Designing a small helical binder against an archaeal ADP-ribose pyrophosphatase

The site on this archaeal ADP-ribose pyrophosphatase posed a mixed chemical problem. Arginines and acidic residues lay among tyrosines, small nonpolar side chains and glycines, so a binder had to cover greasy surface while finding partners for the polar groups it buried. All structures and outcomes described here came from computation, and none was measured.

The target sequence: MEHQRPRITAAVLVEKDGKFLLAERNKQNYNGYWVIPGGGVQFGETLKDAAVRELKEETNIDADIIKQICYKEIINVPGNYHSIVFYYLAKPKNNNIKAKGDVSQAKFFSIEEIKKLKIAESVELVLKEAGFWK

The starting binder, 80 residues in three helices: MSKREKIEVFDELFDELLAEVREVVKENNLSEEERRQLKYEALKEFGEIQKEYLDPDSIGAAEATLQFQAELKKIFEKYQ

Structure prediction before any mutation:
């Protein structure tokens, strides 16, 4: 069933004062890349609700969605993988970051700091689409 | 997702990688040494992302797939 229909994922780029919240994938269990926080959309859940829920679960940050930035279709049908990821822009409602679960660290970074991190491919792409990558 | 479903996604991604390597080797008439080096580089990149597929519904799996495709393109371009 799952590999016969696209997976739907929602993620949220939280921006504050020219800095962006990224989450480091836990190196003990995962690859250690910094990603835009997000995760799978649950049955009956809107894209925006999923993005905010995953953000809270992974980082303890509440945020107000501003807009959808873009989406990305990630398709490898011979490899039995198909995901559609929706990326949102948001502003944080609190500042007490606590990395949880699959995330080992979470922090706001400037663009210059992001360029020095081990980032997921989508981080640069989404920042460019949103007009922040200089 | 069950353990069997996670293994199936991983196996399909691995099989696709090997098929792409074979196609690059064929299309570019690579030597046996070039084939071994290409395969080594491709498998090394697959190893970097493998754990993210423990939860295929995660943002991690989606990002790993995107990253893997981008890195493979760079690797294959060296042999084309």
């Amino acid at each position: 069933m799952e590999h016969q229909r696209p997976r739907i994922t929602a993620a949220v780029l939280v921006e504050k004062d020219g800095k962006f919240l990224l989450a480091e994938r836990n190196k003990q269990n995962y690859n250690g890349y910094w990603v835009i926080p997000g995760g799978g959309v649950q049955f009956g859940e809107t894209l925006k609700d999923a993005a905010v829920r995953e953000l809270k679960e992974e980082t303890n940050i509440d945020a107000d969605i501003i807009k959808q930035i873009c989406y990305k279709e990630i398709i490898n049908v011979p490899g039995n993988y198909h995901s559609i990821v929706f990326y949102y822009l948001a502003k944080p409602k609190n500042n007490n970051i606590k990395a949880k679960g699959d995330v080992s660290q979470a922090k706001f970074f400037s663009i210059e700091e992001i360029k020095k991190l081990k980032i997921a491919e989508s981080v640069e792409l989404v920042l460019k689409e949103a007009g922040f990558w200089k | 997702m069950s353990k069997r479903e996670k293994i199936e996604v991983f196996d399909e991604l691995f099989d696709e990688l090997l098929a792409e390597v074979r196609e690059v080797v064929k299309e570019n008439n690579l030597s046996e040494e070039e084939r071994r080096q290409l395969k080594y580089e491709a498998l090394k990149e697959f190893g970097e992302i493998q754990k993210e597929y423990l939860d295929p519904d995660s943002i991690g799996a989606a990002e790993a797939t995107l990253q893997f495709q981008a890195e493979l393109k760079k690797i294959f371009e060296k042999y084309q």

Each candidate was made from the best design so far, the incumbent, and compared with it.

The first candidate changed P to D at position 56. This binder loop proline lay against target R7, and its backbone hydrogen-bonded to target Y81. Predicted affinity fell. No reliable pose emerged, although an acid near an arginine might have seemed attractive.

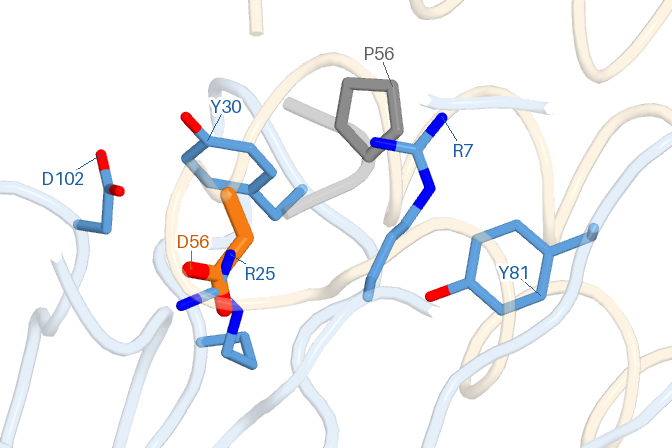
P to D at position 56 on the incumbent's pose, with the old side chain gray, the new one orange, and target residues including R7 and Y81 blue. Each close-up shows one of several predicted models, with close polar atoms joined by dashes; the text goes by what most predictions agree on, which may be fewer bonds.

The next changed the same proline, P to G at position 56. It underperformed in silico and could not be placed with confidence. Proline restricts the backbone, so both replacements may have loosened the loop.

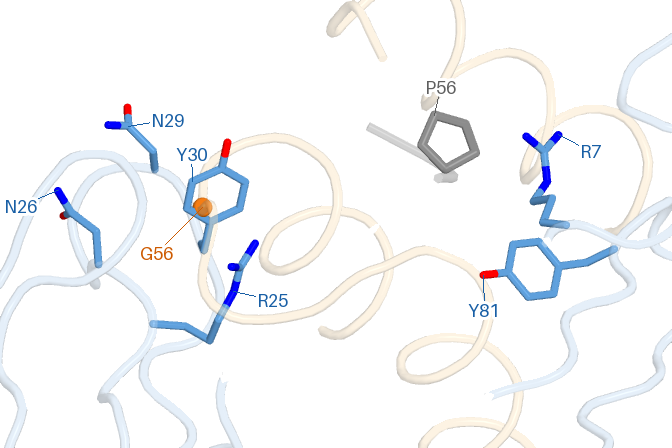
P to G at position 56 on the incumbent's pose, near target R7, R25 and Y81.

Another paired F to V at position 14 with G to D at position 60. Binder F14, in helix 1, had no consistent target contact, while G60, in helix 3, grazed target R25. The pair was computed to be unfavorable. The pose was uncertain, and neither change could be blamed individually.

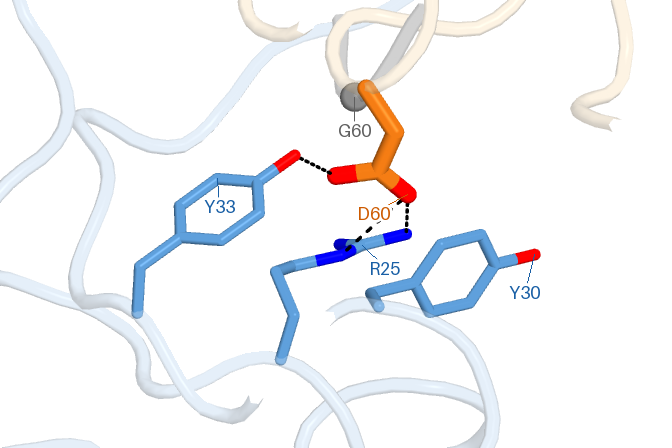
G to D at position 60, with target R25, Y30 and Y33.

Next came I to E at position 59, where the helix 3 isoleucine rested on target T9 and G38. Predicted affinity dropped, with no dependable pose. Burying a charge against this small, uncharged patch was probably costly.

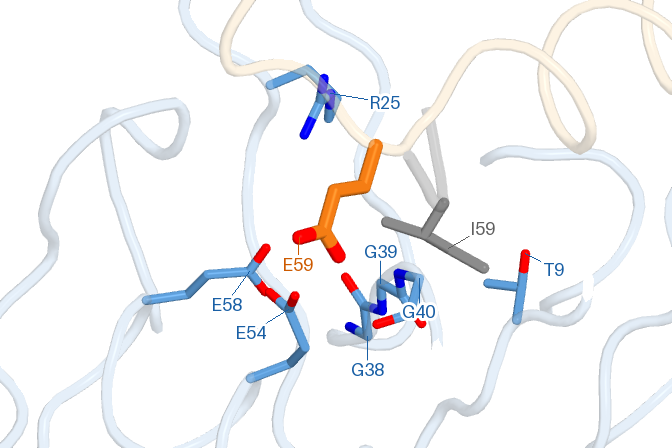
I to E at position 59 on the incumbent's pose, near target T9, G38 and G39.

E to D at position 52 shortened a helix 2 acid that formed a salt bridge with target R25, touched Y30 and N31, and hydrogen-bonded to the N31 backbone. The candidate was inferior by the score. Its placement was unresolved, but the shorter side chain may have lacked the necessary reach.

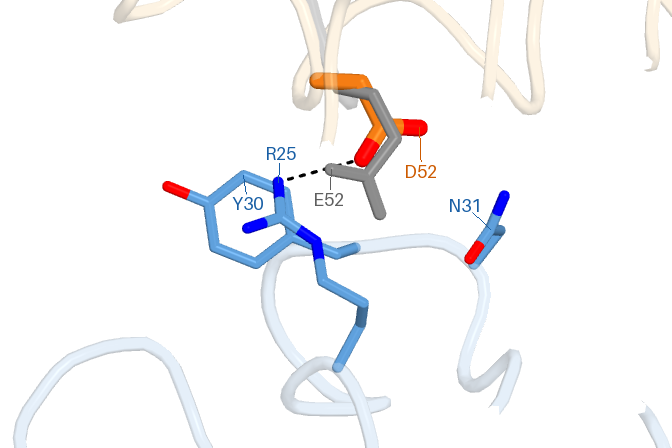
E to D at position 52, with target R25, Y30 and N31.

F to V at position 14 returned alongside P to E at position 56, replacing the noncontacting phenylalanine and the proline beside target R7 and Y81. This combination underperformed in silico. No trustworthy pose was found, as with the earlier proline replacements, though the second change clouded the comparison.

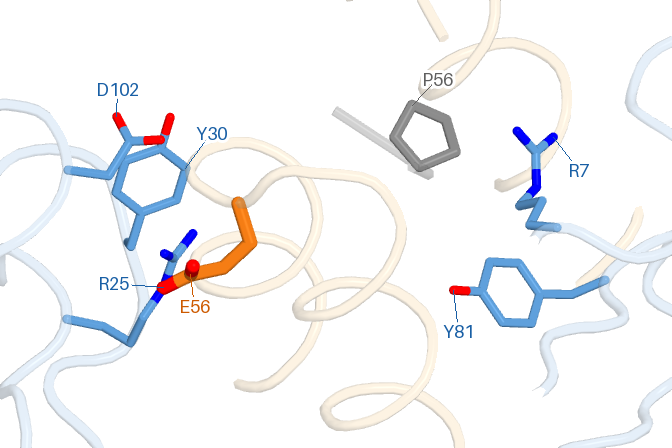
P to E at position 56 on the incumbent's pose, near target R7 and Y81.

The following candidate combined D to E at position 57 and E to D at position 63. Binder D57 made a salt bridge with target R7 and a backbone hydrogen bond with G40. Binder E63, in helix 3, hydrogen-bonded to target Y87 and S122 and touched A120. Predicted affinity declined, and the pose was doubtful. Both charges were preserved, suggesting that length mattered at one or both positions.

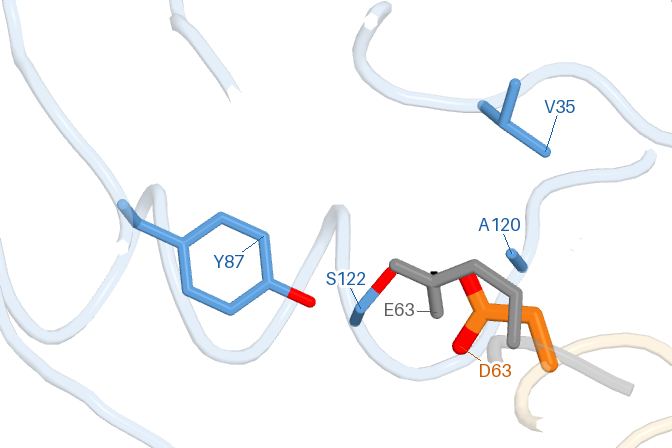
E to D at position 63, with target Y87, A120 and S122.

Then G to E at position 60 was joined by E to Y at position 63, altering the glycine near target R25 and the acid bonded to target Y87 and S122. Predicted affinity rose sharply, and this became the incumbent. Binder E60 formed a salt bridge with target R25, despite lying near the like charges of target E58 and D102. Binder Y63 packed against target V35, Y87 and S122 and hydrogen-bonded to the I36 backbone.

The pose also shifted. Binder K3 paired with target D102, binder D15 hydrogen-bonded to target N31, and binder Y40 met target P78, while helix 1 lost contacts around target G79 and N80. This candidate alone could not show which change was responsible.

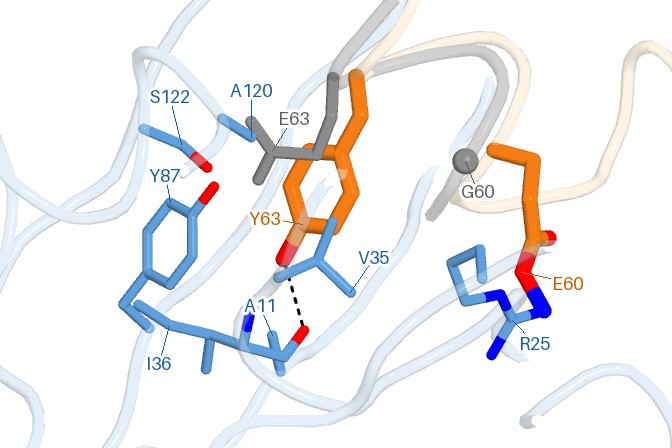
G to E at position 60 and E to Y at position 63, with target R25, V35, I36, Y87 and S122.

Q to K at position 50 replaced a helix 2 glutamine that now leaned on target Y81. The change was computed to be strongly unfavorable. Lysine kept no steady contact, and the bonds from binder D15, P56 and E60 to target N31, R7 and R25, respectively, disappeared. Glutamine's fit against the tyrosine may have steadied the wider interface.

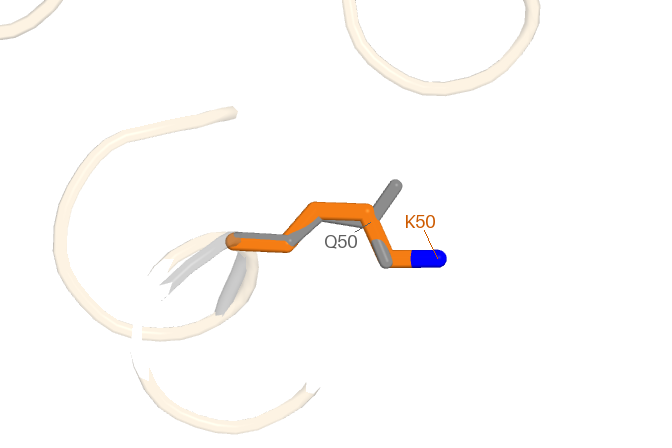
Q to K at position 50, with the incumbent laid onto the new pose and no target residue near enough to draw.

Q to P at position 50 altered the same contact with target Y81. Predicted affinity fell steeply, leaving no credible pose. Besides removing glutamine's contact, proline probably disturbed the helix.

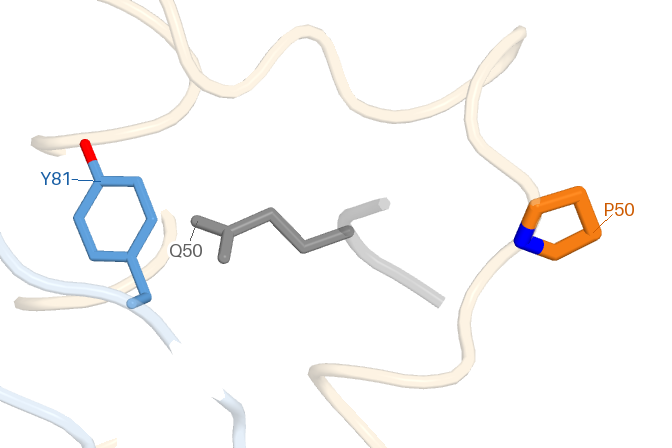
Q to P at position 50 on the incumbent's pose, beside target Y81.

F to M at position 46 came with I to T at position 59. Binder F46, in helix 2, brushed target N76, and I59 covered target T9, G38 and G39. The result was far inferior by the score. Methionine made no lasting contact, and threonine kept only G38. Binder D15 moved from target N31 to Y30, and the Q50 contact with target Y81 and P56 bond to target R7 were lost. Reduced nonpolar coverage at 59 was a plausible cause, but was not isolated.

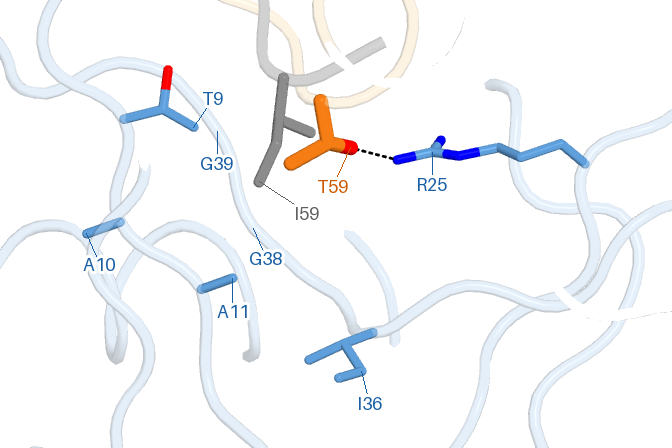
I to T at position 59, with target T9, G38 and G39.

D to A at position 15 accompanied G to H at position 47. Binder D15 hydrogen-bonded to target N31, while G47, in helix 2, sat just within reach of target N76 and G79. The pair underperformed badly in silico. Without a reliable pose, crowding by histidine could not be distinguished from the loss of aspartate.

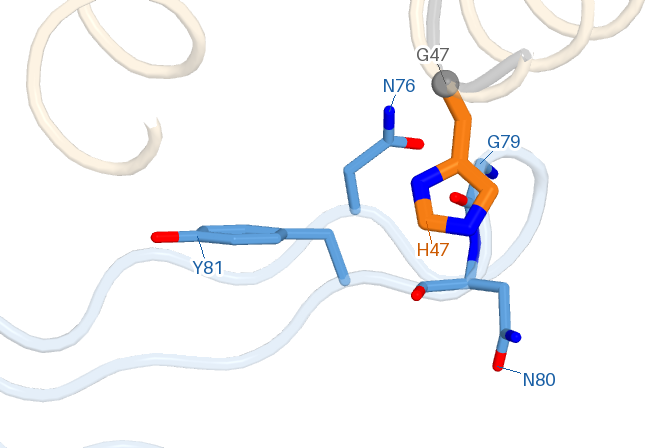
G to H at position 47 on the incumbent's pose, near target N76, G79 and Y81.

Y to E at position 63 restored the original acid in place of the tyrosine touching target V35, I36, Y87 and S122. Predicted affinity rose, making this the incumbent. Glutamate regained its hydrogen bonds to target Y87 and S122, although binder D15 lost its bond to target N31. Those hydroxyls apparently suited a carboxylate of this length better than a ring. Only E60 now differed from the start, so it accounted for the overall gain.

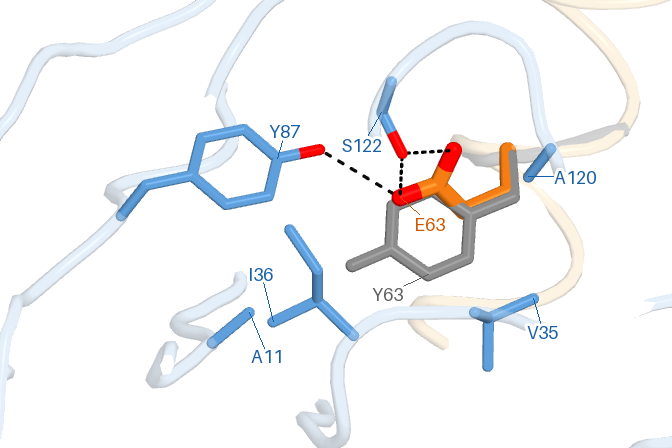
Y to E at position 63, with target V35, I36, Y87 and S122.

E to N at position 8 was tested with Q to K at position 50. Binder E8, in helix 1, touched target N29, and Q50 touched target Y81. Together they were computed to be highly unfavorable, and no pose was convincing. K50 had already done poorly alone, making it the likelier cause.

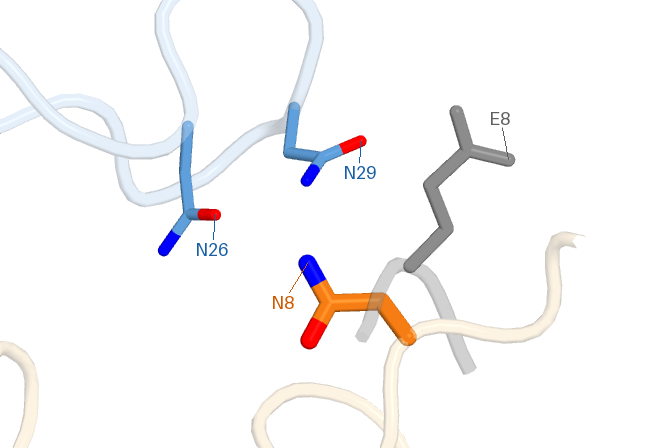
E to N at position 8 on the incumbent's pose, near target N26 and N29.

E to K at position 8 reversed the charge beside target N29. Predicted affinity was essentially unchanged, and the incumbent stayed. Lysine only skimmed N29, suggesting that this contact contributed little.

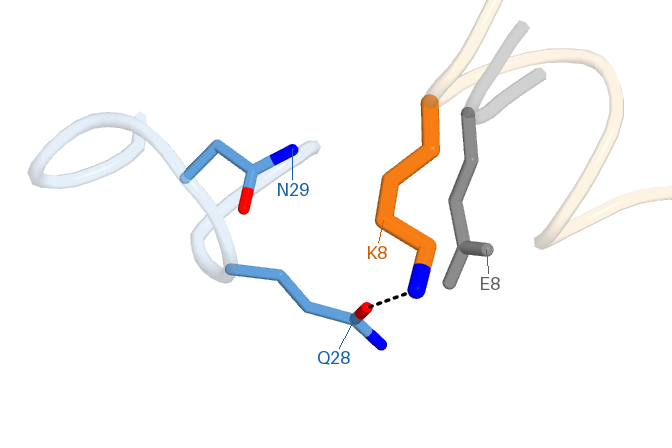
E to K at position 8, with target Q28 and N29.

R to Y at position 4 was combined with I to K at position 59. Binder R4, in helix 1, scarcely reached target Q28, whereas I59 packed against target T9, G38, G39 and V85. Predicted affinity plunged. The binder adopted a different pose, with Y4 against target Y33 and K118 and no stable contact for K59. This fitted a need for nonpolar bulk at 59, though Y4 may have contributed.

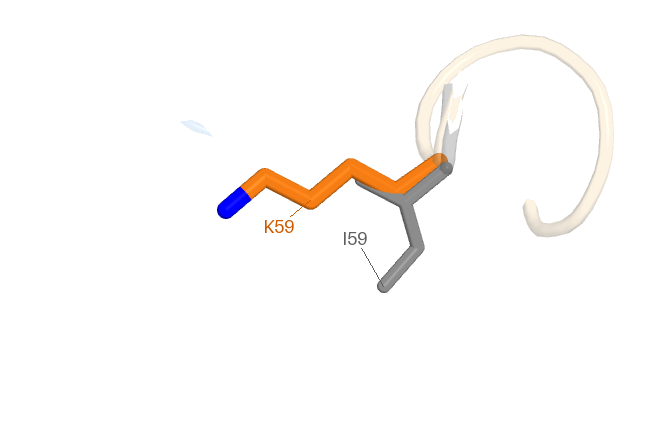
I to K at position 59, with the incumbent laid onto the new pose and no target residue near enough to draw.

A to S at position 61 and A to G at position 62 altered adjacent helix 3 residues. Binder A61 packed against target Y81, and the A62 backbone hydrogen-bonded to it. The candidate was markedly inferior by the score, with an indeterminate pose. Both replacements favor helices less than alanine does, which may have unsettled these contacts.

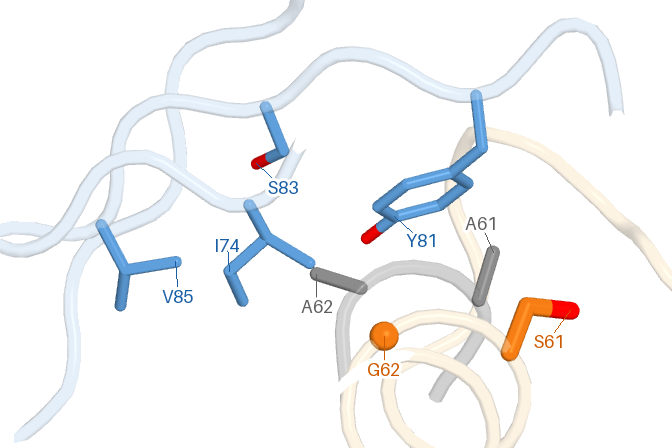
A to S at position 61 and A to G at position 62, with target I74, Y81, S83 and V85.

E to Y at position 8 again replaced the acid touching target N29. It performed about level with the incumbent in silico and was not kept. Tyrosine rested on target K27 and Q28 instead, apparently an even exchange.

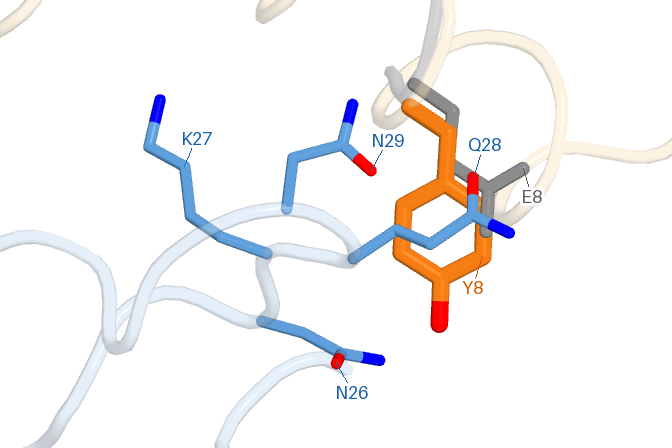
E to Y at position 8, with target K27, Q28 and N29.

The best design was therefore the starting binder with G to E at position 60. Its predicted affinity was far above the start's, and its interface was modelled with confidence.

Its sequence: MSKREKIEVFDELFDELLAEVREVVKENNLSEEERRQLKYEALKEFGEIQKEYLDPDSIEAAEATLQFQAELKKIFEKYQ

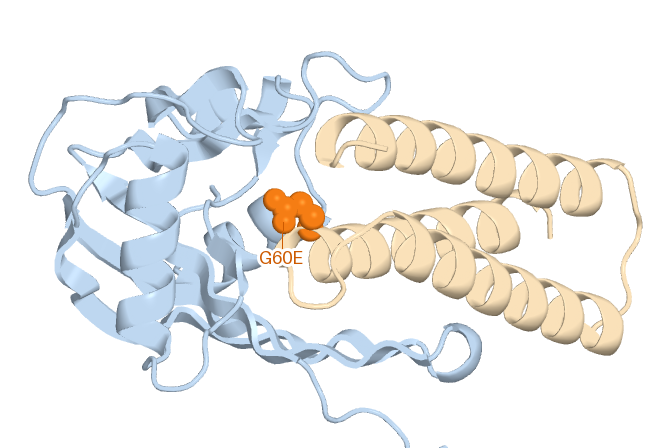
The final complex, with the target pale blue, the binder pale orange and the changed side chain, binder E60, as orange spheres.

The predictions favored an interface carried mainly by binder helix 3 and the preceding loop. They preferred glutamate at 60 to pair with target R25, glutamate at 63 for target Y87 and S122, and nonpolar isoleucine at 59 over target T9, G38, G39 and V85. They also favored keeping P56 and D57 beside target R7, and Q50, A61 and A62 around target Y81, although positions 57, 61 and 62 were tested only in paired changes. Position 8 tolerated both lysine and tyrosine.

The predictions argued against charge at 59, replacing the loop proline, lysine or proline at 50, and weakening helix 3. Aspartate appeared only in losing candidates when tried at 52, 60 or 63, the latter two alongside other changes, suggesting that an acid needed suitable reach as well as charge.